Designing a minibinder against RaiA

The target is the ribosome-associated translation inhibitor RaiA from unclassified Candidatus Saccharibacteria.

Target sequence: MVELNISGVHFELDEGIKGYVEKKIGVMDKYVPRNERGASRGEVVLSEEEGKSKNRYTCDVTLYMPHETITAQESTVSIYAAVDIVEEKLKTQLLKHKDKQQNDRQRRRSIRMLKQFRGRR

Starting binder: HETNEELFERWLSIARENIDDFLEEISEYEGILSDDELFVLAFNLAVNAFYANVREKGESFDVKEDLDDYLDEHLEESIRKFMEIYDAGVAAQ

Predicted complex (target, then binder):
């Protein structure tokens, strides 16, 4: 589980929405690179903007990883829908982050191989 | 479940299966890249083919990381084993 700090801004947190956030966002560690999981944390802010008829509920998540911080935000007419959309945005960004780390590993390995070939004597 | 040695052999098997395709893909860089650079490119194509195989089987991303860890830790052996496949593929062209 990713360690989450969940807070509300003009939004009452109840056990229902806290449980939903933990269920949807708190299990993102399988998308976090294995070597970063123990040092990764999340902050979730749930908010309501008074006087707004559309998109008045916002879910804002920041995941702090050792080598990258990612954020996702969505405003909707339903806080549960905002959490669902943010979940998908985070998953997409986490998979891209993993791909970038794999590419960086390959690049570093390629440099090691080329140096070894030049130094083979 | 799968040992690191079995995972390494799985990577080599995929490399053997696809080496002709890798050689065709890198052929446009002959005369542009050095022989060493062409070898490294083919080596990385084999790693990417392993990643695709993991994804096709629906396996965890951790399986990809296990191969990367093994290759990084055993790089000289990995180069030697892949070089056997690469050289055989070149000779068969």
């Amino acid at each position: 589980m990713v360690e989450l700090n969940i807070s509300g801004v003009h939004f009452e947190l109840d056990e229902g929405i806290k449980g939903y956030v933990e269920k949807k966002i708190g299990v993102m560690d399988k998308y976090v690179p294995r070597n970063e999981r123990g040092a990764s944390r999340g902050e979730v802010v749930l908010s309501e903007e008074e006087g707004k008829s559309k998109n008045r509920y916002t879910c804002d998540v920041t995941l702090y990883m050792p080598h990258e911080t990612i954020t996702a935000q969505e405003s909707t007419v339903s806080i549960y829908a905002a959490v669902d959309i943010v979940e998908e945005k985070l998953k997409t960004q986490l998979l891209k982050h993993k791909d970038k780390q794999q590419n960086d590993r390959q690049r570093r390995r390629s440099i090691r191989m080329l140096k070894q070939f030049r130094g083979r004597r | 479940h799968e040992t690191n040695e079995e995972l390494f052999e799985r990577w080599l098997s995929i490399a053997r299966e696809n080496i002709d395709d890798f050689l065709e893909e890198i052929s446009e860089y002959e005369g542009i890249l050095s022989d060493d650079e062409l070898f490294v490119l083919a080596f990385n194509l084999a790693v990417n083919a392993f990643y695709a195989n993991v994804r096709e089987k629906g396996e965890s991303f951790d399986v990809k990381e296990d191969l990367d860890d093994y290759l990084d830790e055993h790089l000289e052996e990995s180069i030697r084993k892949f070089m056997e496949i690469y050289d055989a593929g070149v000779a068969a062209q």

All structures and binding effects described here come from computation rather than measurement.

The first design changes binder asparagine 4 to proline, away from the interface, and lysine 64 to glutamate, where the lysine rests against target Gln102. The predicted effect is positive, and this design becomes the template for further changes. Glu64 hydrogen-bonds to Gln102, while binder Arg55 gains bonds to target Asp99 and Gln102. An acid plausibly suits the nearby target Lys98 better than a lysine does, although neither change is tested alone.

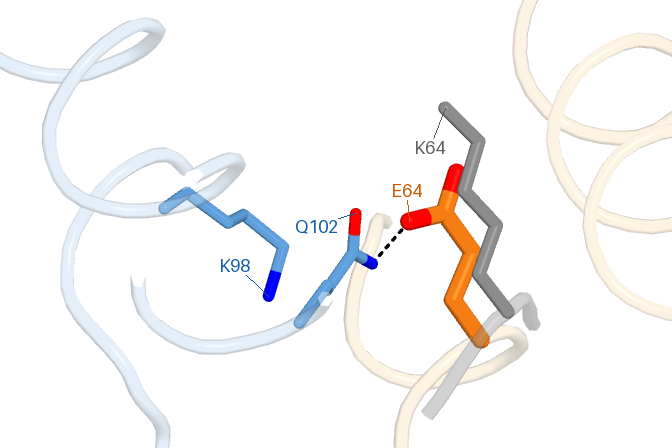
Lysine 64 to glutamate near target Lys98 and Gln102, with the old side chain gray, the new one orange and target residues blue. Here and below, any dashes link polar atoms that lie close in one sampled model; the discussion ignores those that don't recur across predictions.

The next design changes glutamate 65 to phenylalanine, glutamate 76 to aspartate and glycine 89 to alanine. Glu65 forms salt bridges with target Arg34 and Lys98, Glu76 grazes target Gln116, and Gly89 lies outside the interface. The design scores below the template. Phe65 packs against target Pro33 and Lys98, and Asp76 hydrogen-bonds to Gln116, but binder Asp69 loses its bridge to Arg34. The new packing may not repay the lost charge pairs.

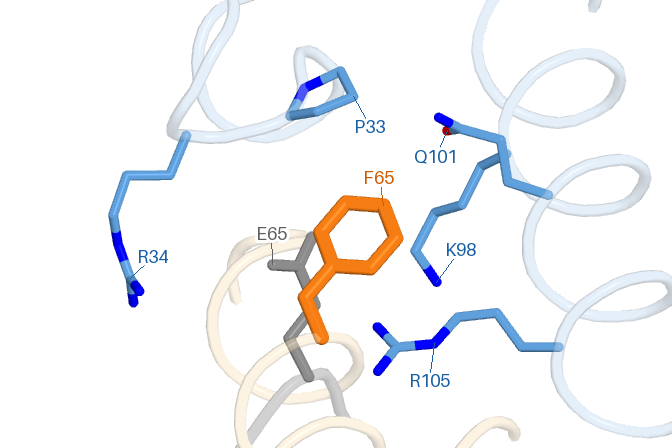
Glutamate 65 to phenylalanine, with target Pro33, Arg34 and Lys98.

Another design combines glutamate 37 to arginine, glutamate 64 to tyrosine, leucine 71 to proline and glutamate 76 to glutamine. The original residues meet target Leu114, Gln102, Arg109 and, faintly, Gln116, respectively. The combination is computed to be strongly unfavorable. No reliable binding arrangement emerges, so contacts cannot explain this, though a helical proline and added positive charge against a basic target are both suspect.

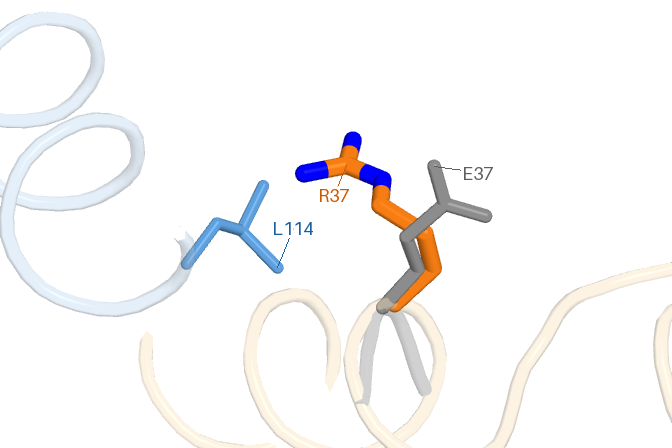
Glutamate 37 to arginine, overlaid on the template pose beside target Leu114.

Glutamate 76 to aspartate is then paired with methionine 83 to arginine. Glu76 only brushes target Gln116, as Met83 does target Phe117 and Arg120. The score is essentially unchanged, and the template stays. Asp76 hydrogen-bonds to Gln116, while Arg83 approaches the similarly charged Arg120; the effects may cancel, or both may be small.

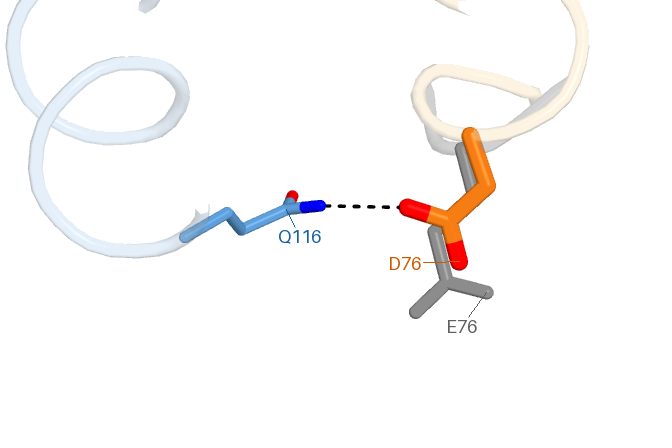
Glutamate 76 to aspartate beside target Gln116.

The same pair of changes is next joined by glutamate 65 to phenylalanine, removing the acid that engages target Arg34 and Lys98. This design is inferior to the template by the score. Phe65 again lies against target Pro33 and Lys98, and binder Asp69 again loses Arg34. Since the pair alone is neutral, the phenylalanine accounts for the decline in this setting, probably through lost charge pairing.

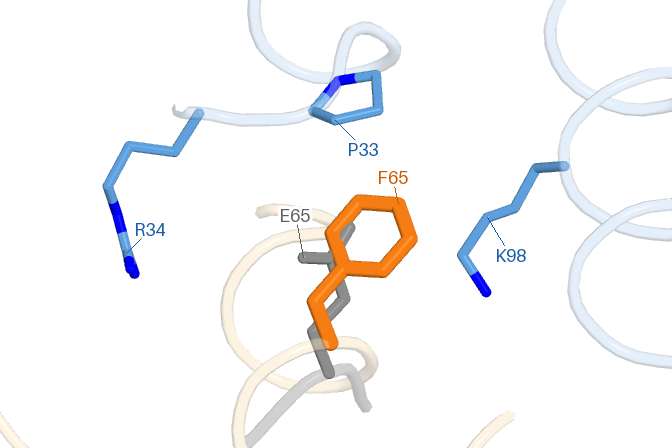
Glutamate 65 to phenylalanine near target Pro33, Arg34 and Lys98.

The following design changes aspartate 36 to tyrosine and aspartate 68 to tyrosine. Asp36 contacts target Phe117 and Arg121, while Asp68 holds target Arg105 and Arg109. This is predicted to diminish binding greatly. The binder shifts, bringing Tyr36 to target Lys30, Tyr31 and Leu95 and leaving Tyr68 without a steady partner. Exchanging both small acids for bulky rings apparently destabilizes the original arrangement.

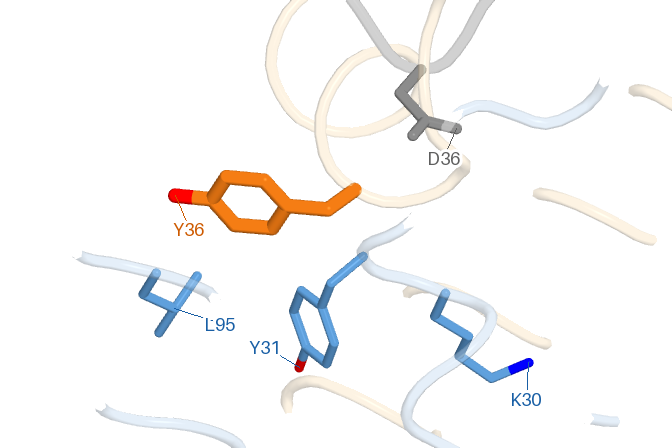
Aspartate 36 to tyrosine near target Lys30, Tyr31 and Leu95, with the old binder overlaid on the new pose.

Aspartate 68 to phenylalanine is tried with aspartate 69 to histidine. Between them, these acids form salt bridges with target Arg34, Arg105 and Arg109. The predicted effect is neutral, and the template is retained. Phe68 packs along Arg105 and Arg109, His69 makes no lasting contact, and binder Gly58 and Ser60 reach target Lys30. These gains may offset the lost bridges, suggesting that a ring at 68 is tolerable in itself.

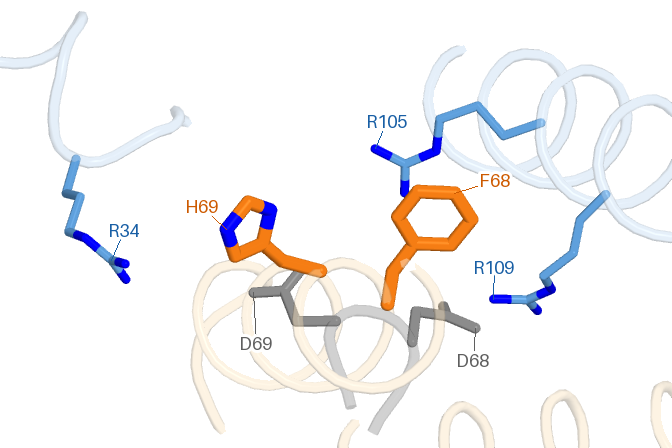
Aspartate 68 to phenylalanine and aspartate 69 to histidine, with target Arg34, Arg105 and Arg109.

A further design changes arginine 55 to lysine, phenylalanine 61 to tyrosine, aspartate 72 to glutamate and glutamate 76 to lysine. Arg55 bonds to target Asp99 and Gln102, and Phe61 sits against target Tyr31, Leu95 and Lys98. Asp72 bridges target Arg105, Arg109 and Arg112, and Glu76 skims target Gln116. The design scores level with the template and is not adopted. Lys55 hardly reaches Asp99, but Tyr61 preserves the aromatic packing and Glu72 still bridges Arg105 and Arg109, so the important chemistry seems to survive.

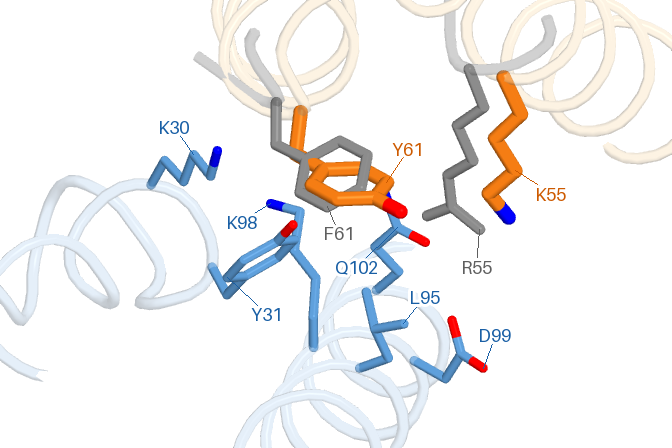
Phenylalanine 61 to tyrosine and arginine 55 to lysine, with target Tyr31, Leu95, Lys98, Asp99 and Gln102.

Next come arginine 55 to glutamate, glutamate 64 to asparagine and leucine 75 to isoleucine. Arg55 and Glu64 both hydrogen-bond to target Gln102, and Leu75 lies against target Arg109, Arg112 and Met113. The change in score is negligible, leaving the template in place. Ile75 keeps the leucine's contacts, whereas Glu55 disengages and Asn64 nearly does. Those bonds to Gln102 therefore appear dispensable.

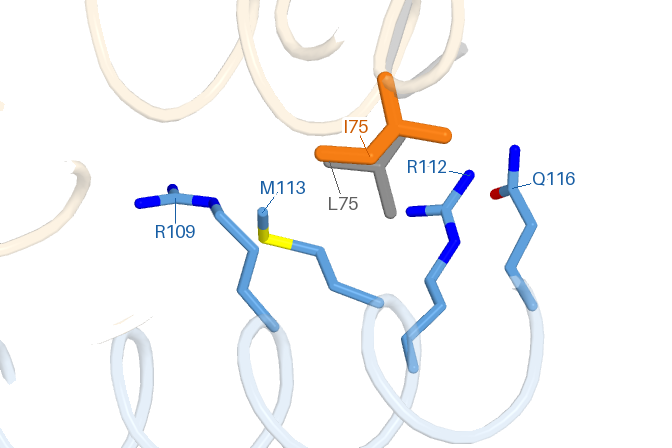
Leucine 75 to isoleucine, with target Arg109, Arg112 and Met113.

Another design changes phenylalanine 43 to leucine, tyrosine 51 to phenylalanine, phenylalanine 61 to isoleucine and leucine 71 to asparagine. On the target, Phe43 covers Met113, Tyr51 meets Gln102, Phe61 lies on Tyr31, Leu95 and Lys98, and Leu71 flanks Arg109. The design scores far below the template. Its placement is too uncertain to interpret, but trimming several packing residues together could weaken both the interface and the binder's fold.

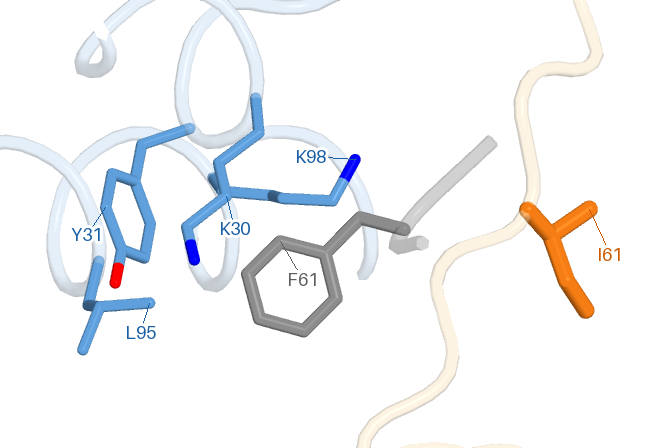
Phenylalanine 61 to isoleucine, overlaid on the template pose near target Tyr31, Leu95 and Lys98.

Glutamate 17 to serine, outside the interface, is combined with asparagine 44 to glutamate and tyrosine 51 to leucine. Asn44 touches target Gln106 and hydrogen-bonds to target Ser110, while Tyr51 rests on target Gln102. The predicted effect is strongly negative. Glu44 gains a salt bridge to target Arg109, but Leu51 leaves Gln102 and binder Phe61 loses target Tyr31. A longer side chain at 44, or the missing ring at 51, may spoil the fit.

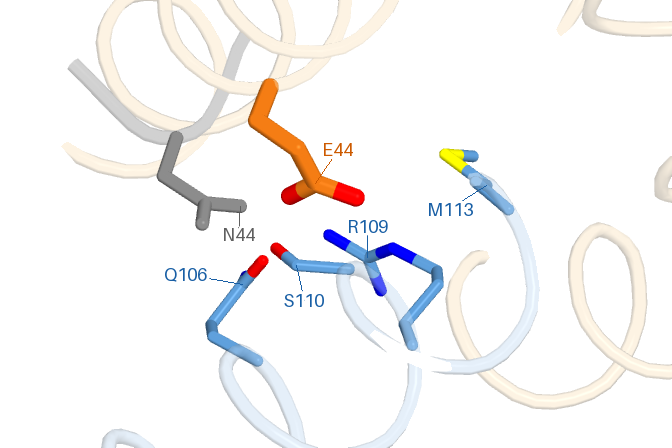
Asparagine 44 to glutamate, with target Gln106, Arg109 and Ser110.

The next design changes glutamate 2 to methionine, aspartate 21 to glutamate, glutamate 64 to glycine and aspartate 68 to serine. The first two positions have no steady target partner; Glu64 bonds to target Gln102, and Asp68 to target Arg105 and Arg109. The set is computed to be unfavorable. Gly64 makes no contact, Ser68 keeps only a backbone hydrogen bond with Arg105, and binder Asn48 and Arg55 lose their bonds to the target. Both acids give way to small residues with little to offer in return, which may explain the decline.

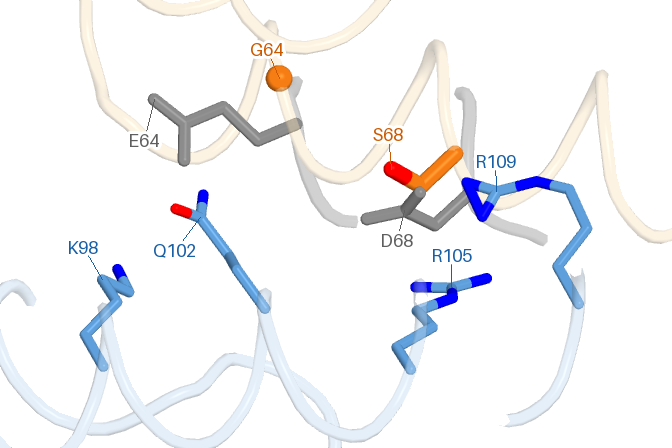
Aspartate 68 to serine and glutamate 64 to glycine, with target Lys98, Gln102, Arg105 and Arg109.

Phenylalanine 39 to leucine, phenylalanine 43 to proline and phenylalanine 61 to lysine follow together. Phe39 and Phe43 cover target Met113, Phe39 also meets target Phe117, and Phe61 occupies the patch around target Tyr31 and Leu95. The design is inferior by the score. Leu39 loses Met113, Pro43 still touches it, and Lys61 trades Tyr31 and Leu95 for a salt bridge with target Asp99. That bridge probably cannot replace the nonpolar packing, and proline may also strain the helix.

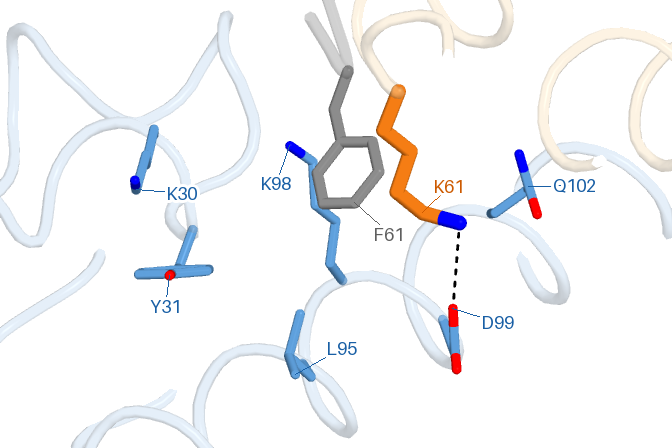
Phenylalanine 61 to lysine, with target Tyr31, Leu95, Lys98 and Asp99.

Asparagine 44 to glycine is then combined with the earlier glutamate 65 to phenylalanine, glutamate 76 to aspartate and glycine 89 to alanine. Asn44 contacts target Gln106 and Ser110, and Glu65 pairs with target Arg34 and Lys98. The combination is predicted to boost binding, and all its changes enter the template. Gly44 scarcely touches Gln106, but binder Val47 now packs there, and Phe65 spreads across target Tyr31, Val32, Pro33 and Lys98. Because the other changes score below the template without it, the glycine makes the difference, perhaps by letting the binder settle closer and seat the ring more fully.

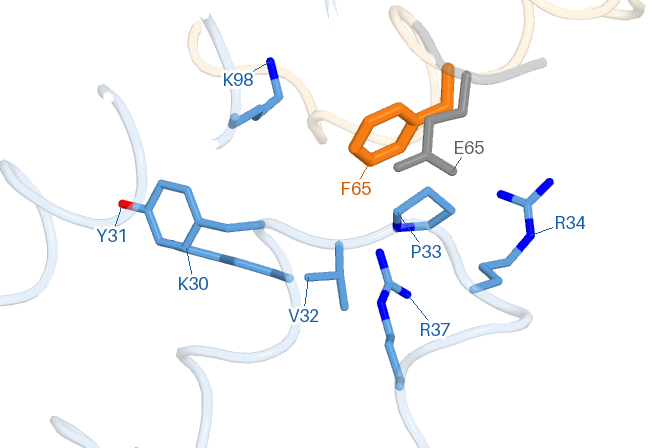
Glutamate 65 to phenylalanine, with target Tyr31, Val32, Pro33 and Lys98.

On this template, a design changes aspartate 36 to leucine, valine 40 to leucine, phenylalanine 61 to methionine and leucine 75 to aspartate. On the target, Asp36 meets Phe117; Val40 fits against Ser110, Met113 and Leu114; Phe61 against Tyr31, Leu95 and Lys98; and Leu75 against Arg109, Arg112 and Met113. The predicted effect is severely negative. No dependable model of the complex results, so crowding at 40 and a buried charge at 75 remain conjectures.

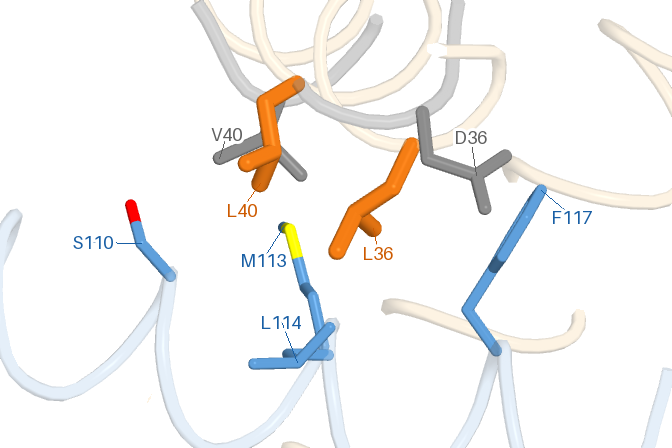
Valine 40 to leucine and aspartate 36 to leucine, overlaid on the template pose near target Ser110, Met113, Leu114 and Phe117.

Another design changes valine 47 to serine, leucine 67 to isoleucine and methionine 83 to arginine. Val47 packs against target Gln106 and Met83 against target Phe117, while Leu67 has no steady target contact. It scores above the template and replaces it. Ser47 only brushes Gln106 and target Arg109, Arg83 grazes Phe117, and Ile67 stays out of contact. These contacts do not explain the gain, and no single change can be credited.

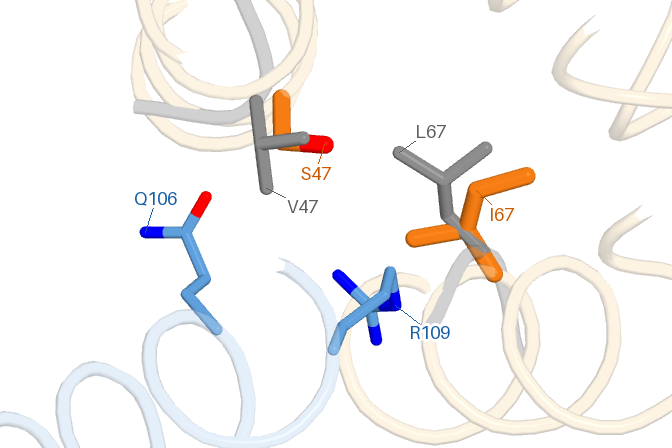
Valine 47 to serine and leucine 67 to isoleucine, with target Gln106 and Arg109.

This design is the best overall and scores far above the starting binder, with a confidently predicted interface. It carries Pro4, Gly44, Ser47, Glu64, Phe65, Ile67, Asp76, Arg83 and Ala89.

Final binder: HETPEELFERWLSIARENIDDFLEEISEYEGILSDDELFVLAFGLASNAFYANVREKGESFDVEFDIDDYLDEHLDESIRKFREIYDAAVAAQ

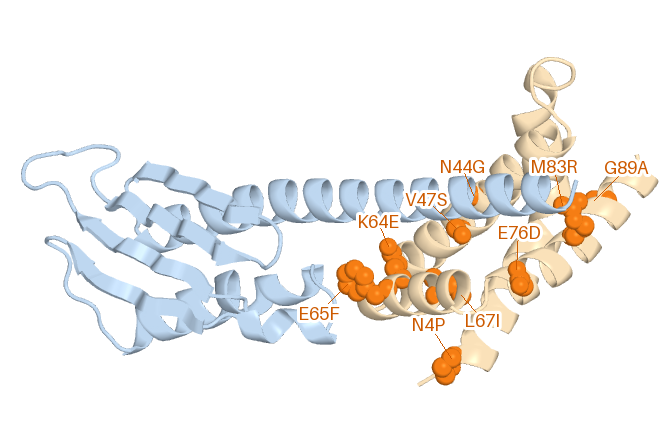
The final complex, with the target pale blue, the binder pale orange and side chains that differ from the start shown as orange spheres.

The predictions favor a binder that covers two nonpolar patches and lines the basic surface between them with acids. Binder Phe39, Val40, Phe43, Leu75 and Ile79 surround target Met113 and its neighbors, with isoleucine tolerated at 75. At the other patch, around target Tyr31 and Leu95, position 61 suits phenylalanine or tyrosine, and phenylalanine at 65 is favored only in designs with glycine at 44. Binder Tyr51 and Leu71 pack on target Gln102 and Arg109 in between. Acids at binder positions 62, 64, 66, 68, 69 and 72 meet target Arg34, Arg37, Lys98, Arg105 and Arg109, although several are replaceable. The predictions disfavor designs that put proline in the contacting helices, place charges at 44, 61 or 75, or strip several packing residues at once, though each of these is seen only alongside other changes.